Side-chain replacements in a minibinder against NADP oxidoreductase

The target is NADP oxidoreductase.

Target sequence: MKKIGIIGAGFVGQACATLFMQAGYQVMLSNSRDKNTLFSVARGIGCEIGCQQEAIEFGDIIMAAIPFINYPQLPTEMLANKIVLDTMNYYPKRDGHFQQLDNYEITTSELIAKHLNKSKLIKVFNAILAKDIVKDAKPNDKLNRRAIPVAGDDLLAKQVIFELLDRVGFDYVDVGSLSASWKFERAKPAYCFPFNRQQLQNALMQAQRDIELPENSWNKLLQN

Starting binder sequence: SEKKRKAKALAKEMRSILKKIYKKTKSPKIKETAEKALSSAEKLIKYGVDNMPMALKLFEDYLDELNEDLDDKDPLAIQLKSAAGRYMKVIS

Here is the predicted structure of the unmutated complex.
């Protein structure tokens, strides 16, 4: 069974730690602080705790569940040859403006991959609400599952993630390379909706590179 | 529903805590993040989490950023973390 190290103990990191523990993975949770700040959270989840270095050494798969603006703090050399799950989202109003992203020259995951240029970066779990991660997982019902969009340049690494998603209880759509991952970035039709596979494929097809959907457009889709 | 009422009450509790953080902090970064978290909280209070999933996603992310930046011993940080945990449990 693969081991999973998680960098970032916010709501996404905690929800994913719970998800992975429930599926029988070994999990080590970390943050940017003293690992003992995680003691109470880790006891509730049942996972191990460590500093960032310990989590990276522990995991066969490393999840980056930190704010996008902090991605340069991820240690390139320690993450070499690791599968790295990119859960991060770019919010210009929070993170400041990045000209290459705002001009649609590259995707957020492509920018991260320039920094993590020795890792196998896979965009996954960025387009789901933390409250839905455990709630929507259906490990025992392969017919009625929410689908998760996945993008990455390494085919074997994506296959590992497809197996992980099936084990934890999600369908998936392989969106392609990191250059295609804009289709499920913030403000796209596929972002943070509980679609099945067919609905997710349709939402991904409707995405337009230069159009950001208004915040209230998601209310209509949820009511259908 | 009872779940929706509990969620709204907790969102209001967090709004109150965030206003205090906004007023007391000397960090421009924390002040800006708290202001943005407040904007999301107002939408969640007014419209509910089920009607504002994008506001919830932003709120989750801003709360996580505040958790990274606030002093663990700050009483307001402790209160915010407690209220946020209870909120996420109710809406999950």
């Amino acid at each position: 069974m693969k081991k999973i190290g998680i960098i970032g103990a916010g709501f996404v990191g905690q929800a994913c730690a719970t998800l992975f523990m429930q599926a029988g993975y070994q999990v080590m949770l970390s943050n940017s602080r003293d690992k003992n700040t995680l003691f109470s959270v880790a006891r509730g989840i049942g996972c191990e705790i460590g500093c960032q270095q310990e989590a990276i050494e522990f995991g066969d798969i490393i999840m980056a569940a930190i704010p996008f603006i902090n991605y340069p703090q991820l240690p390139t050399e320690m993450l070499a040859n690791k599968i790295v799950l990119d859960t991060m989202n770019y919010y210009p109003k929070r993170d400041g403006h990045f000209q290459q992203l705002d001009n649609y020259e590259i995707t957020t995951s492509e920018l991260i991959a320039k920094h993590l240029n020795k890792s196998k970066l896979i965009k996954v779990f960025n387009a789901i609400l933390a409250k839905d991660i455990v709630k929507d997982a259906k490990p025992n019902d392969k017919l009625n599952r929410r689908a998760i969009p996945v993008a990455g340049d390494d085919l074997l690494a994506k296959q590992v993630i497809f197996e992980l998603l099936d084990r934890v209880g999600f369908d998936y759509v392989d969106v392609g390379s990191l250059s295609a991952s804009w289709k499920f970035e913030r403000a796209k039709p596929a972002y943070c909706f509980p679609f099945n596979r067919q609905q997710l494929q349709n939402a991904l097809m409707q995405a337009q590179r230069d159009i950001e959907l208004p915040e209230n457009s998601w209310n209509k889709l949820l009511q259908n | 529903s009872e779940k929706k009422r509990k969620a709204k009450a907790l969102a209001k509790e967090m709004r109150s805590i965030l206003k205090k953080i906004y007023k007391k902090t000397k960090s421009p970064k924390i002040k800006e993040t708290a202001e943005k978290a407040l904007s999301s909280a107002e939408k969640l209070i007014k419209y509910g989490v089920d009607n504002m999933p994008m506001a919830l996603k932003l709120f989750e992310d801003y709360l996580d950023e505040l958790n990274e930046d606030l002093d663990d011993k700050d009483p307001l940080a402790i209160q915010l973390k407690s209220a946020a945990g209870r909120y996420m449990k109710v809406i999950s």

All structures are computed, and the effects on binding are estimates drawn from them, with no experimental test.

(1) The predicted binding outcome for L56Y, with the starting design as the point of comparison, is a loss. L56, in helix 3 of the binder, rests against target K131. Tyrosine keeps that contact and also reaches target L129, while binder N67 gains a hydrogen bond to target R33. These added contacts do not explain the loss, although the larger, more rigid ring may fit less comfortably than leucine. The starting design remains the incumbent, the best design so far and the parent of the next mutant.

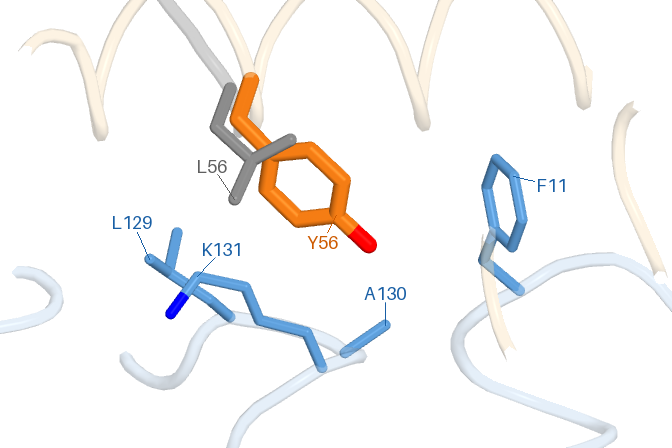
L56Y beside target F11, L129, A130 and K131, with the old side chain in gray, the new one in orange and target residues in blue. Dashes in these pictures mark polar contacts in a single prediction; the discussion ignores those that don't recur across predictions.

(2) Where S39E is made, the binder's predicted affinity climbs. Neither serine nor glutamate at this helix 2 position holds a steady contact with the target in this comparison. Elsewhere, binder M54 trades target C192 for A187, and binder E68 settles against target R33. The benefit may be indirect, since glutamate favors a helix more than serine does and its charge can act at a distance. The S39E mutant becomes the incumbent.

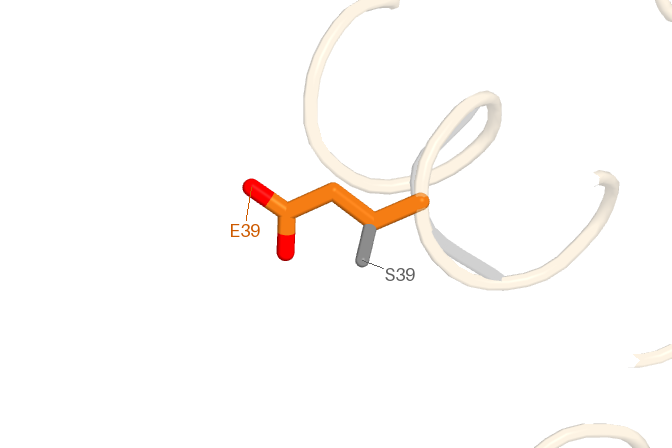
S39E on the binder, with no target residue near enough to be drawn.

(3) Given M88F, the model expects diminished binding relative to the incumbent. M88, in helix 4, lies against both target F11 and K131, whereas phenylalanine touches only F11. A flexible methionine seems better able to span the two residues than a rigid ring, even though the ring has an aromatic partner. M88 is retained.

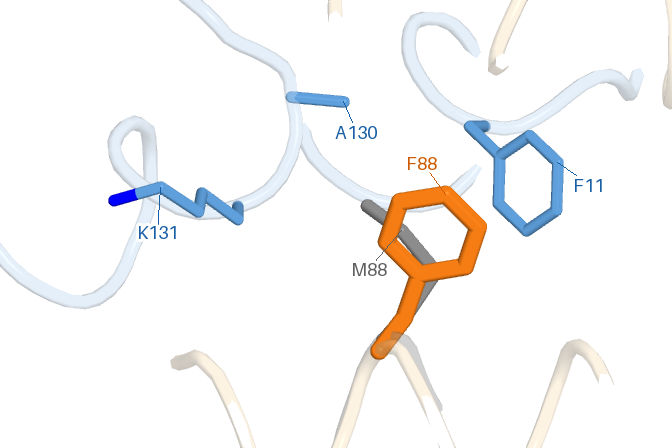
M88F with target F11, A130 and K131.

(4) For L70E, the computed binding outcome against the incumbent is a large loss. L70 sits in the loop after helix 3 and only grazes target R33. The mutant cannot be placed on the target with confidence, so its contacts cannot be interpreted. One possibility is that leucine supports the binder's own fold in a way that a charged side chain cannot. The replacement is dropped.

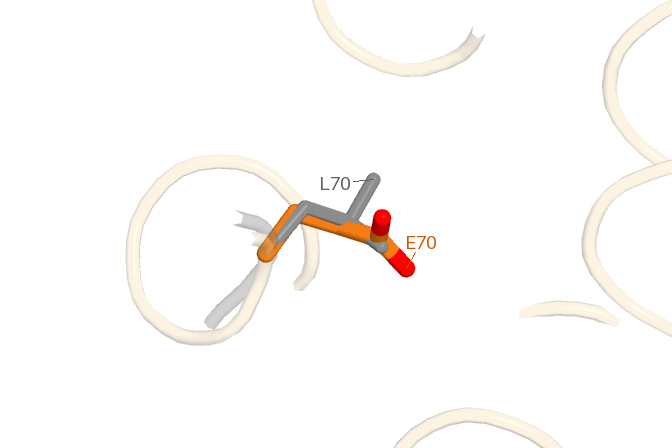
L70E, with the mutant laid onto the incumbent's pose and no target residue close enough to be drawn.

(5) Where E60W is made, modeled affinity falls sharply. E60, in helix 3, contacts target F11 and A130 and accepts a hydrogen bond from the A130 backbone. Tryptophan keeps only the F11 contact. Binder L56 also parts from target L129, while binder D61 meets target R94. The bulky indole may be too large for this part of the interface, and the incumbent stands.

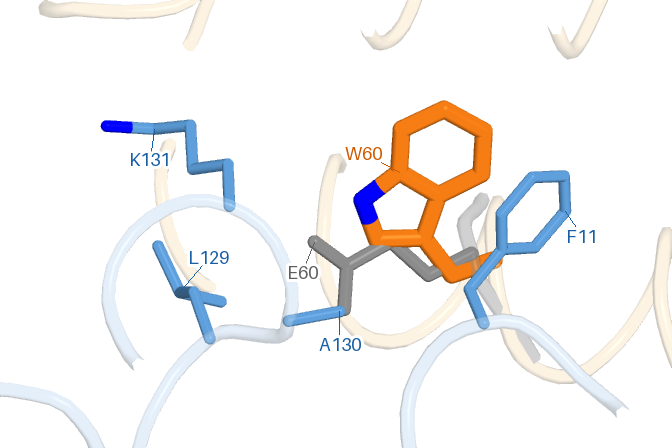
E60W with target F11, L129, A130 and K131.

(6) Given E60Y, binding is expected to be greatly diminished compared with the incumbent. Like tryptophan, tyrosine lies against target F11 and gives up both the packing and the hydrogen bond at target A130. The similar results suggest that a large aromatic ring is poorly accommodated here. E60Y is not carried forward.

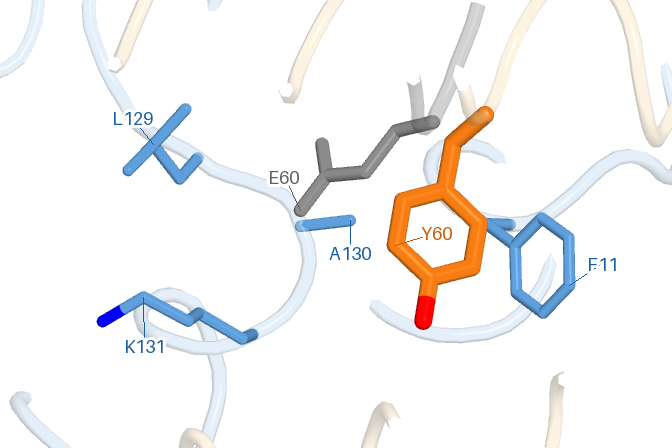
E60Y with target F11, L129, A130 and K131.

(7) The predicted binding outcome for E60L, set against the incumbent, is a gain. Leucine also keeps only target F11, so losing the A130 hydrogen bond cannot alone account for the two aromatic results. Size and shape are the likelier distinction, with leucine offering the F11 ring a nonpolar surface without as much bulk. Binder P53 and M54 gain contacts with target L129 and R186, respectively, although binder K43 comes close to the similarly charged target K93. The incumbent is now S39E/E60L.

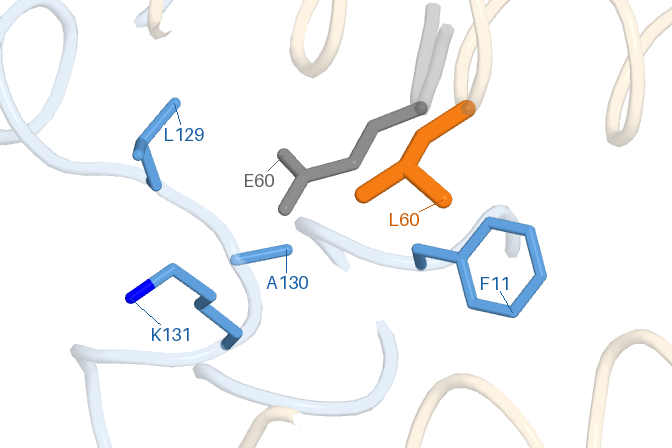
E60L with target F11, L129, A130 and K131.

(8) Where M54V is made, computed affinity slips. M54, near the start of helix 3, reaches target Y91, R186, A187, Y191, E215 and W218, and its backbone forms a hydrogen bond with E215. Valine retains only the packing against Y91, E215 and W218. Its short, branched side chain probably cannot fill the space that methionine occupies, and it is also less suited to a helix. M54 stays.

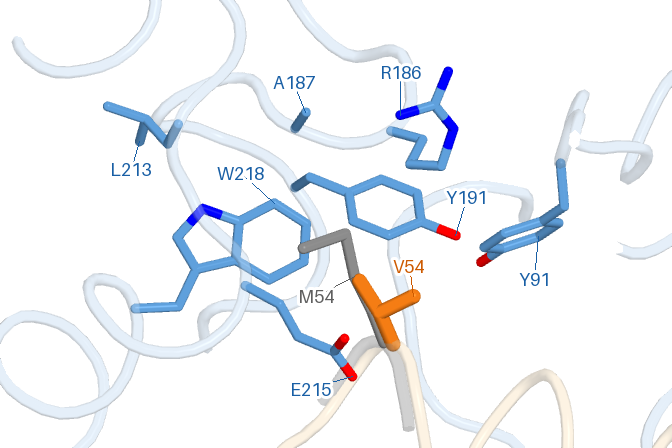
M54V among target Y91, R186, A187, Y191, E215 and W218.

(9) Given K36L, the model expects improved binding. K36, in helix 2, donates a hydrogen bond to the backbone of target K93, whereas leucine lies against both K93 and R94. Binder D61 gains packing and a hydrogen bond with target Y91, binder E65 meets target P67, and binder K43 is no longer close to target K93. Binder V49 and P53 lose their contacts with target K131 and L129, respectively. Leucine plausibly helps by removing a positive charge beside two basic residues while making use of their hydrocarbon stems. K36L/S39E/E60L becomes the incumbent.

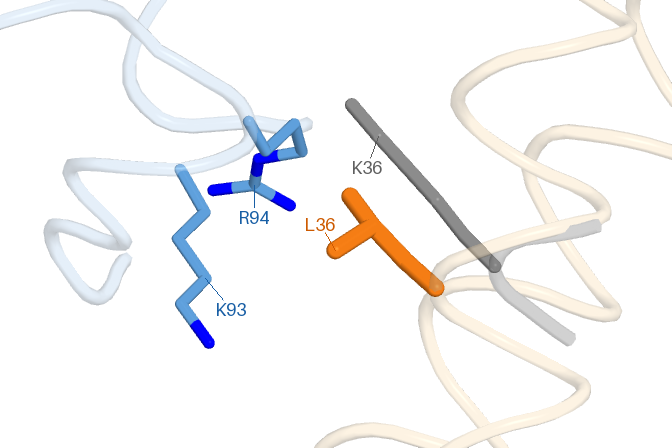
K36L with target K93 and R94.

(10) For M54E, the modeled binding outcome relative to the incumbent is a loss. Methionine's contacts with target A187, Y191, E215 and W218 disappear, leaving the new carboxylate near the negatively charged E215. Binder D61 exchanges its hydrogen bond to target Y91 for a salt bridge with target R94, which binder L36 no longer touches. Lost nonpolar packing and charge repulsion are the likely costs. The incumbent is unchanged.

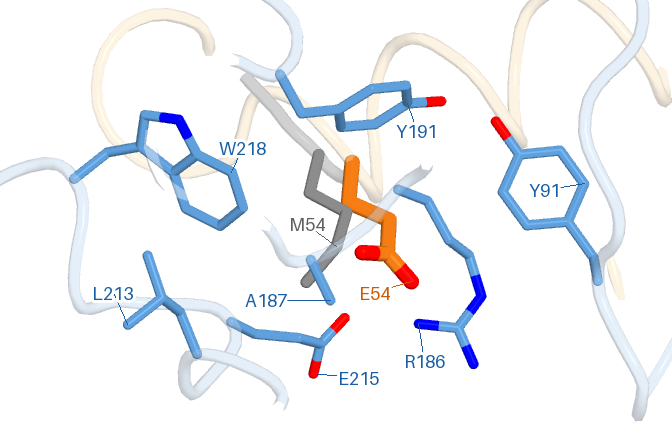
M54E among target Y91, A187, Y191, E215 and W218.

(11) Where M54D is made, predicted affinity again slips below the incumbent's. Aspartate forms a hydrogen bond with target Y91 and touches Y91 and E215, but it loses A187, Y191 and W218 and brings its charge close to that of E215. Among other shifts, binder L36 separates from target K93 and R94, while binder D50 gains a salt bridge with target K131. The new polar contacts apparently do not make up for a long nonpolar side chain, and methionine is kept.

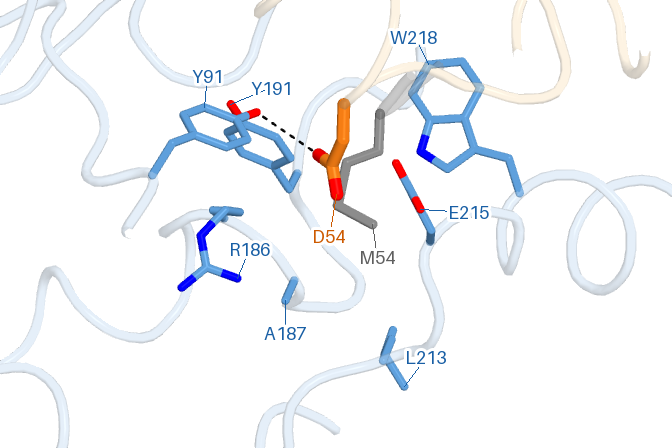
M54D among target Y91, A187, Y191, E215 and W218.

(12) Given E68D, expected binding is essentially unaltered. E68, at the end of helix 3, forms a hydrogen bond with target S32 and rests against R33. The shorter aspartate merely brushes R33, and the backbone hydrogen bond from binder A55 to target E215 is also lost. These interactions appear to contribute little on balance, perhaps because water can take their place. The incumbent keeps E68.

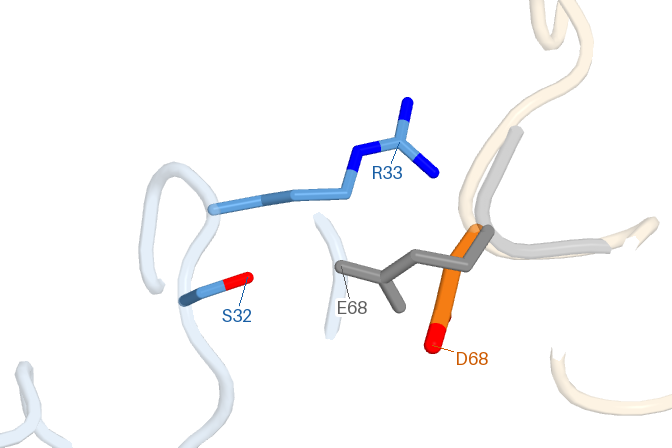
E68D with target S32 and R33.

(13) The predicted binding outcome for A55K, compared with the incumbent, is a wash. A55, in helix 3, forms a hydrogen bond to target E215 through its backbone. Lysine instead lies against E215 and makes a salt bridge with it. The attraction may be offset by the cost of desolvating the charges and ordering a flexible side chain. A55K is not adopted.

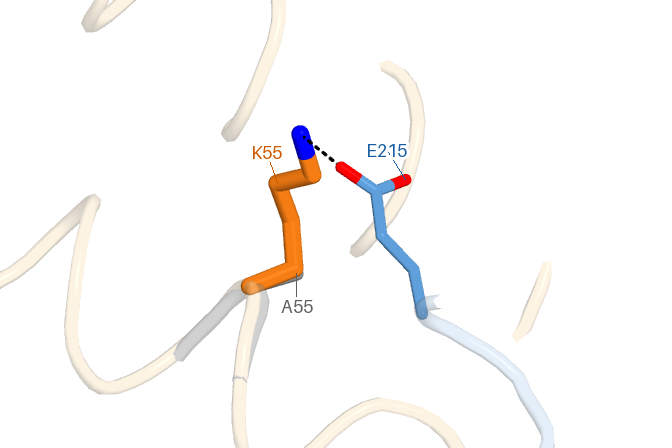
A55K with target E215.

(14) Where D72E is made, computed affinity is roughly preserved. D72, in the loop after helix 3, has a salt bridge with target R33. Glutamate makes only glancing contact with target R33 and T37, and binder S92 loses touch with target K131. The salt bridge thus seems dispensable, at least while the negative charge remains. The incumbent is retained.

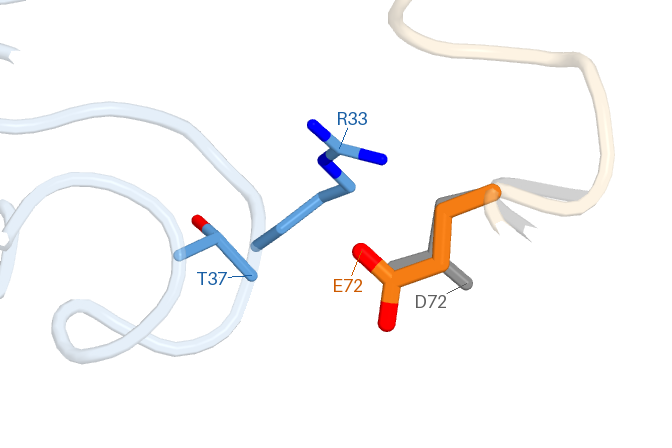
D72E with target R33 and T37.

(15) Given D64E, the model expects greatly diminished binding. D64, in helix 3, sits against target G10 and F11 and accepts a hydrogen bond from the F11 backbone. Glutamate keeps that bond and the G10 contact but loses the packing against F11. Along the same helix, binder A55 and K57 lose their hydrogen bonds to target E215 and I128, respectively, and binder E65 leaves target P67. This pattern suggests that fitting an extra methylene against the target backbone displaces the helix. D64 is kept.

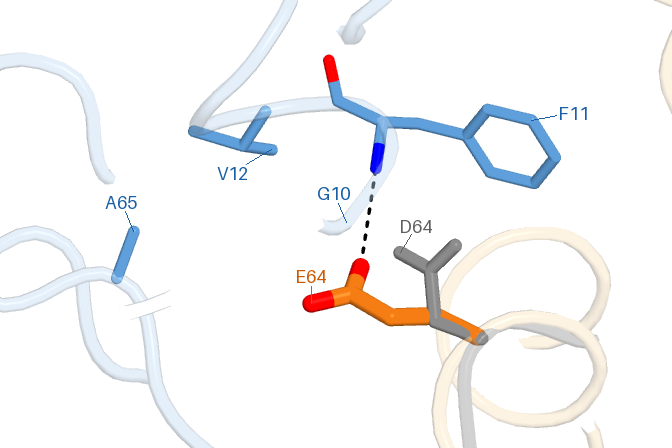
D64E with target G10, F11, V12 and A65.

The best design overall is K36L/S39E/E60L. It is predicted to bind far better than the starting design, and its interface is modeled with confidence.

Final binder sequence: SEKKRKAKALAKEMRSILKKIYKKTKSPKIKETAELALESAEKLIKYGVDNMPMALKLFLDYLDELNEDLDDKDPLAIQLKSAAGRYMKVIS

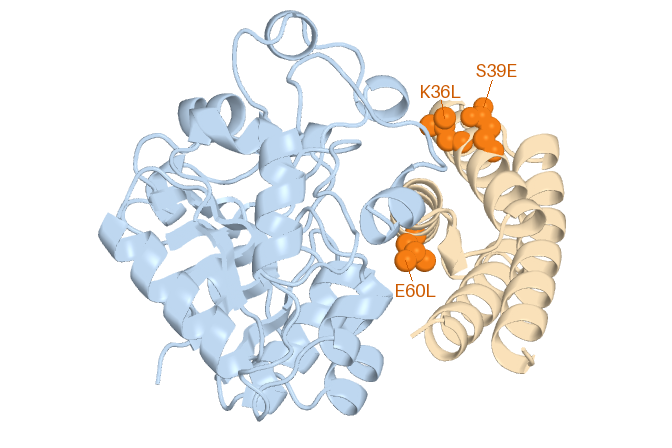
The final complex, with the target in pale blue, the binder in pale orange and the side chains of K36L/S39E/E60L as orange spheres.

Against this target, the predictions favor an interface carried by binder helix 3, with closely matched side-chain sizes. Position 54 does best with a long, flexible, nonpolar methionine reaching target A187, Y191 and W218. Position 60 favors leucine against target F11, and position 64 favors the short aspartate at the F11 backbone. In helix 2, the basic target pair K93 and R94 is better served by leucine at 36 and glutamate at 39, which forms a salt bridge with K93 in the final model. Binder L56 and M88 are worth keeping beside target K131, as is binder L70 despite its minimal contact.

The predictions disfavor the aromatic replacements tried at binder positions 56, 60 and 88, short or acidic residues at 54, and glutamate at 64 or 70. They tolerate exchanges between acids at 68 and 72 and a lysine at 55, where gaining or losing a polar contact makes little difference.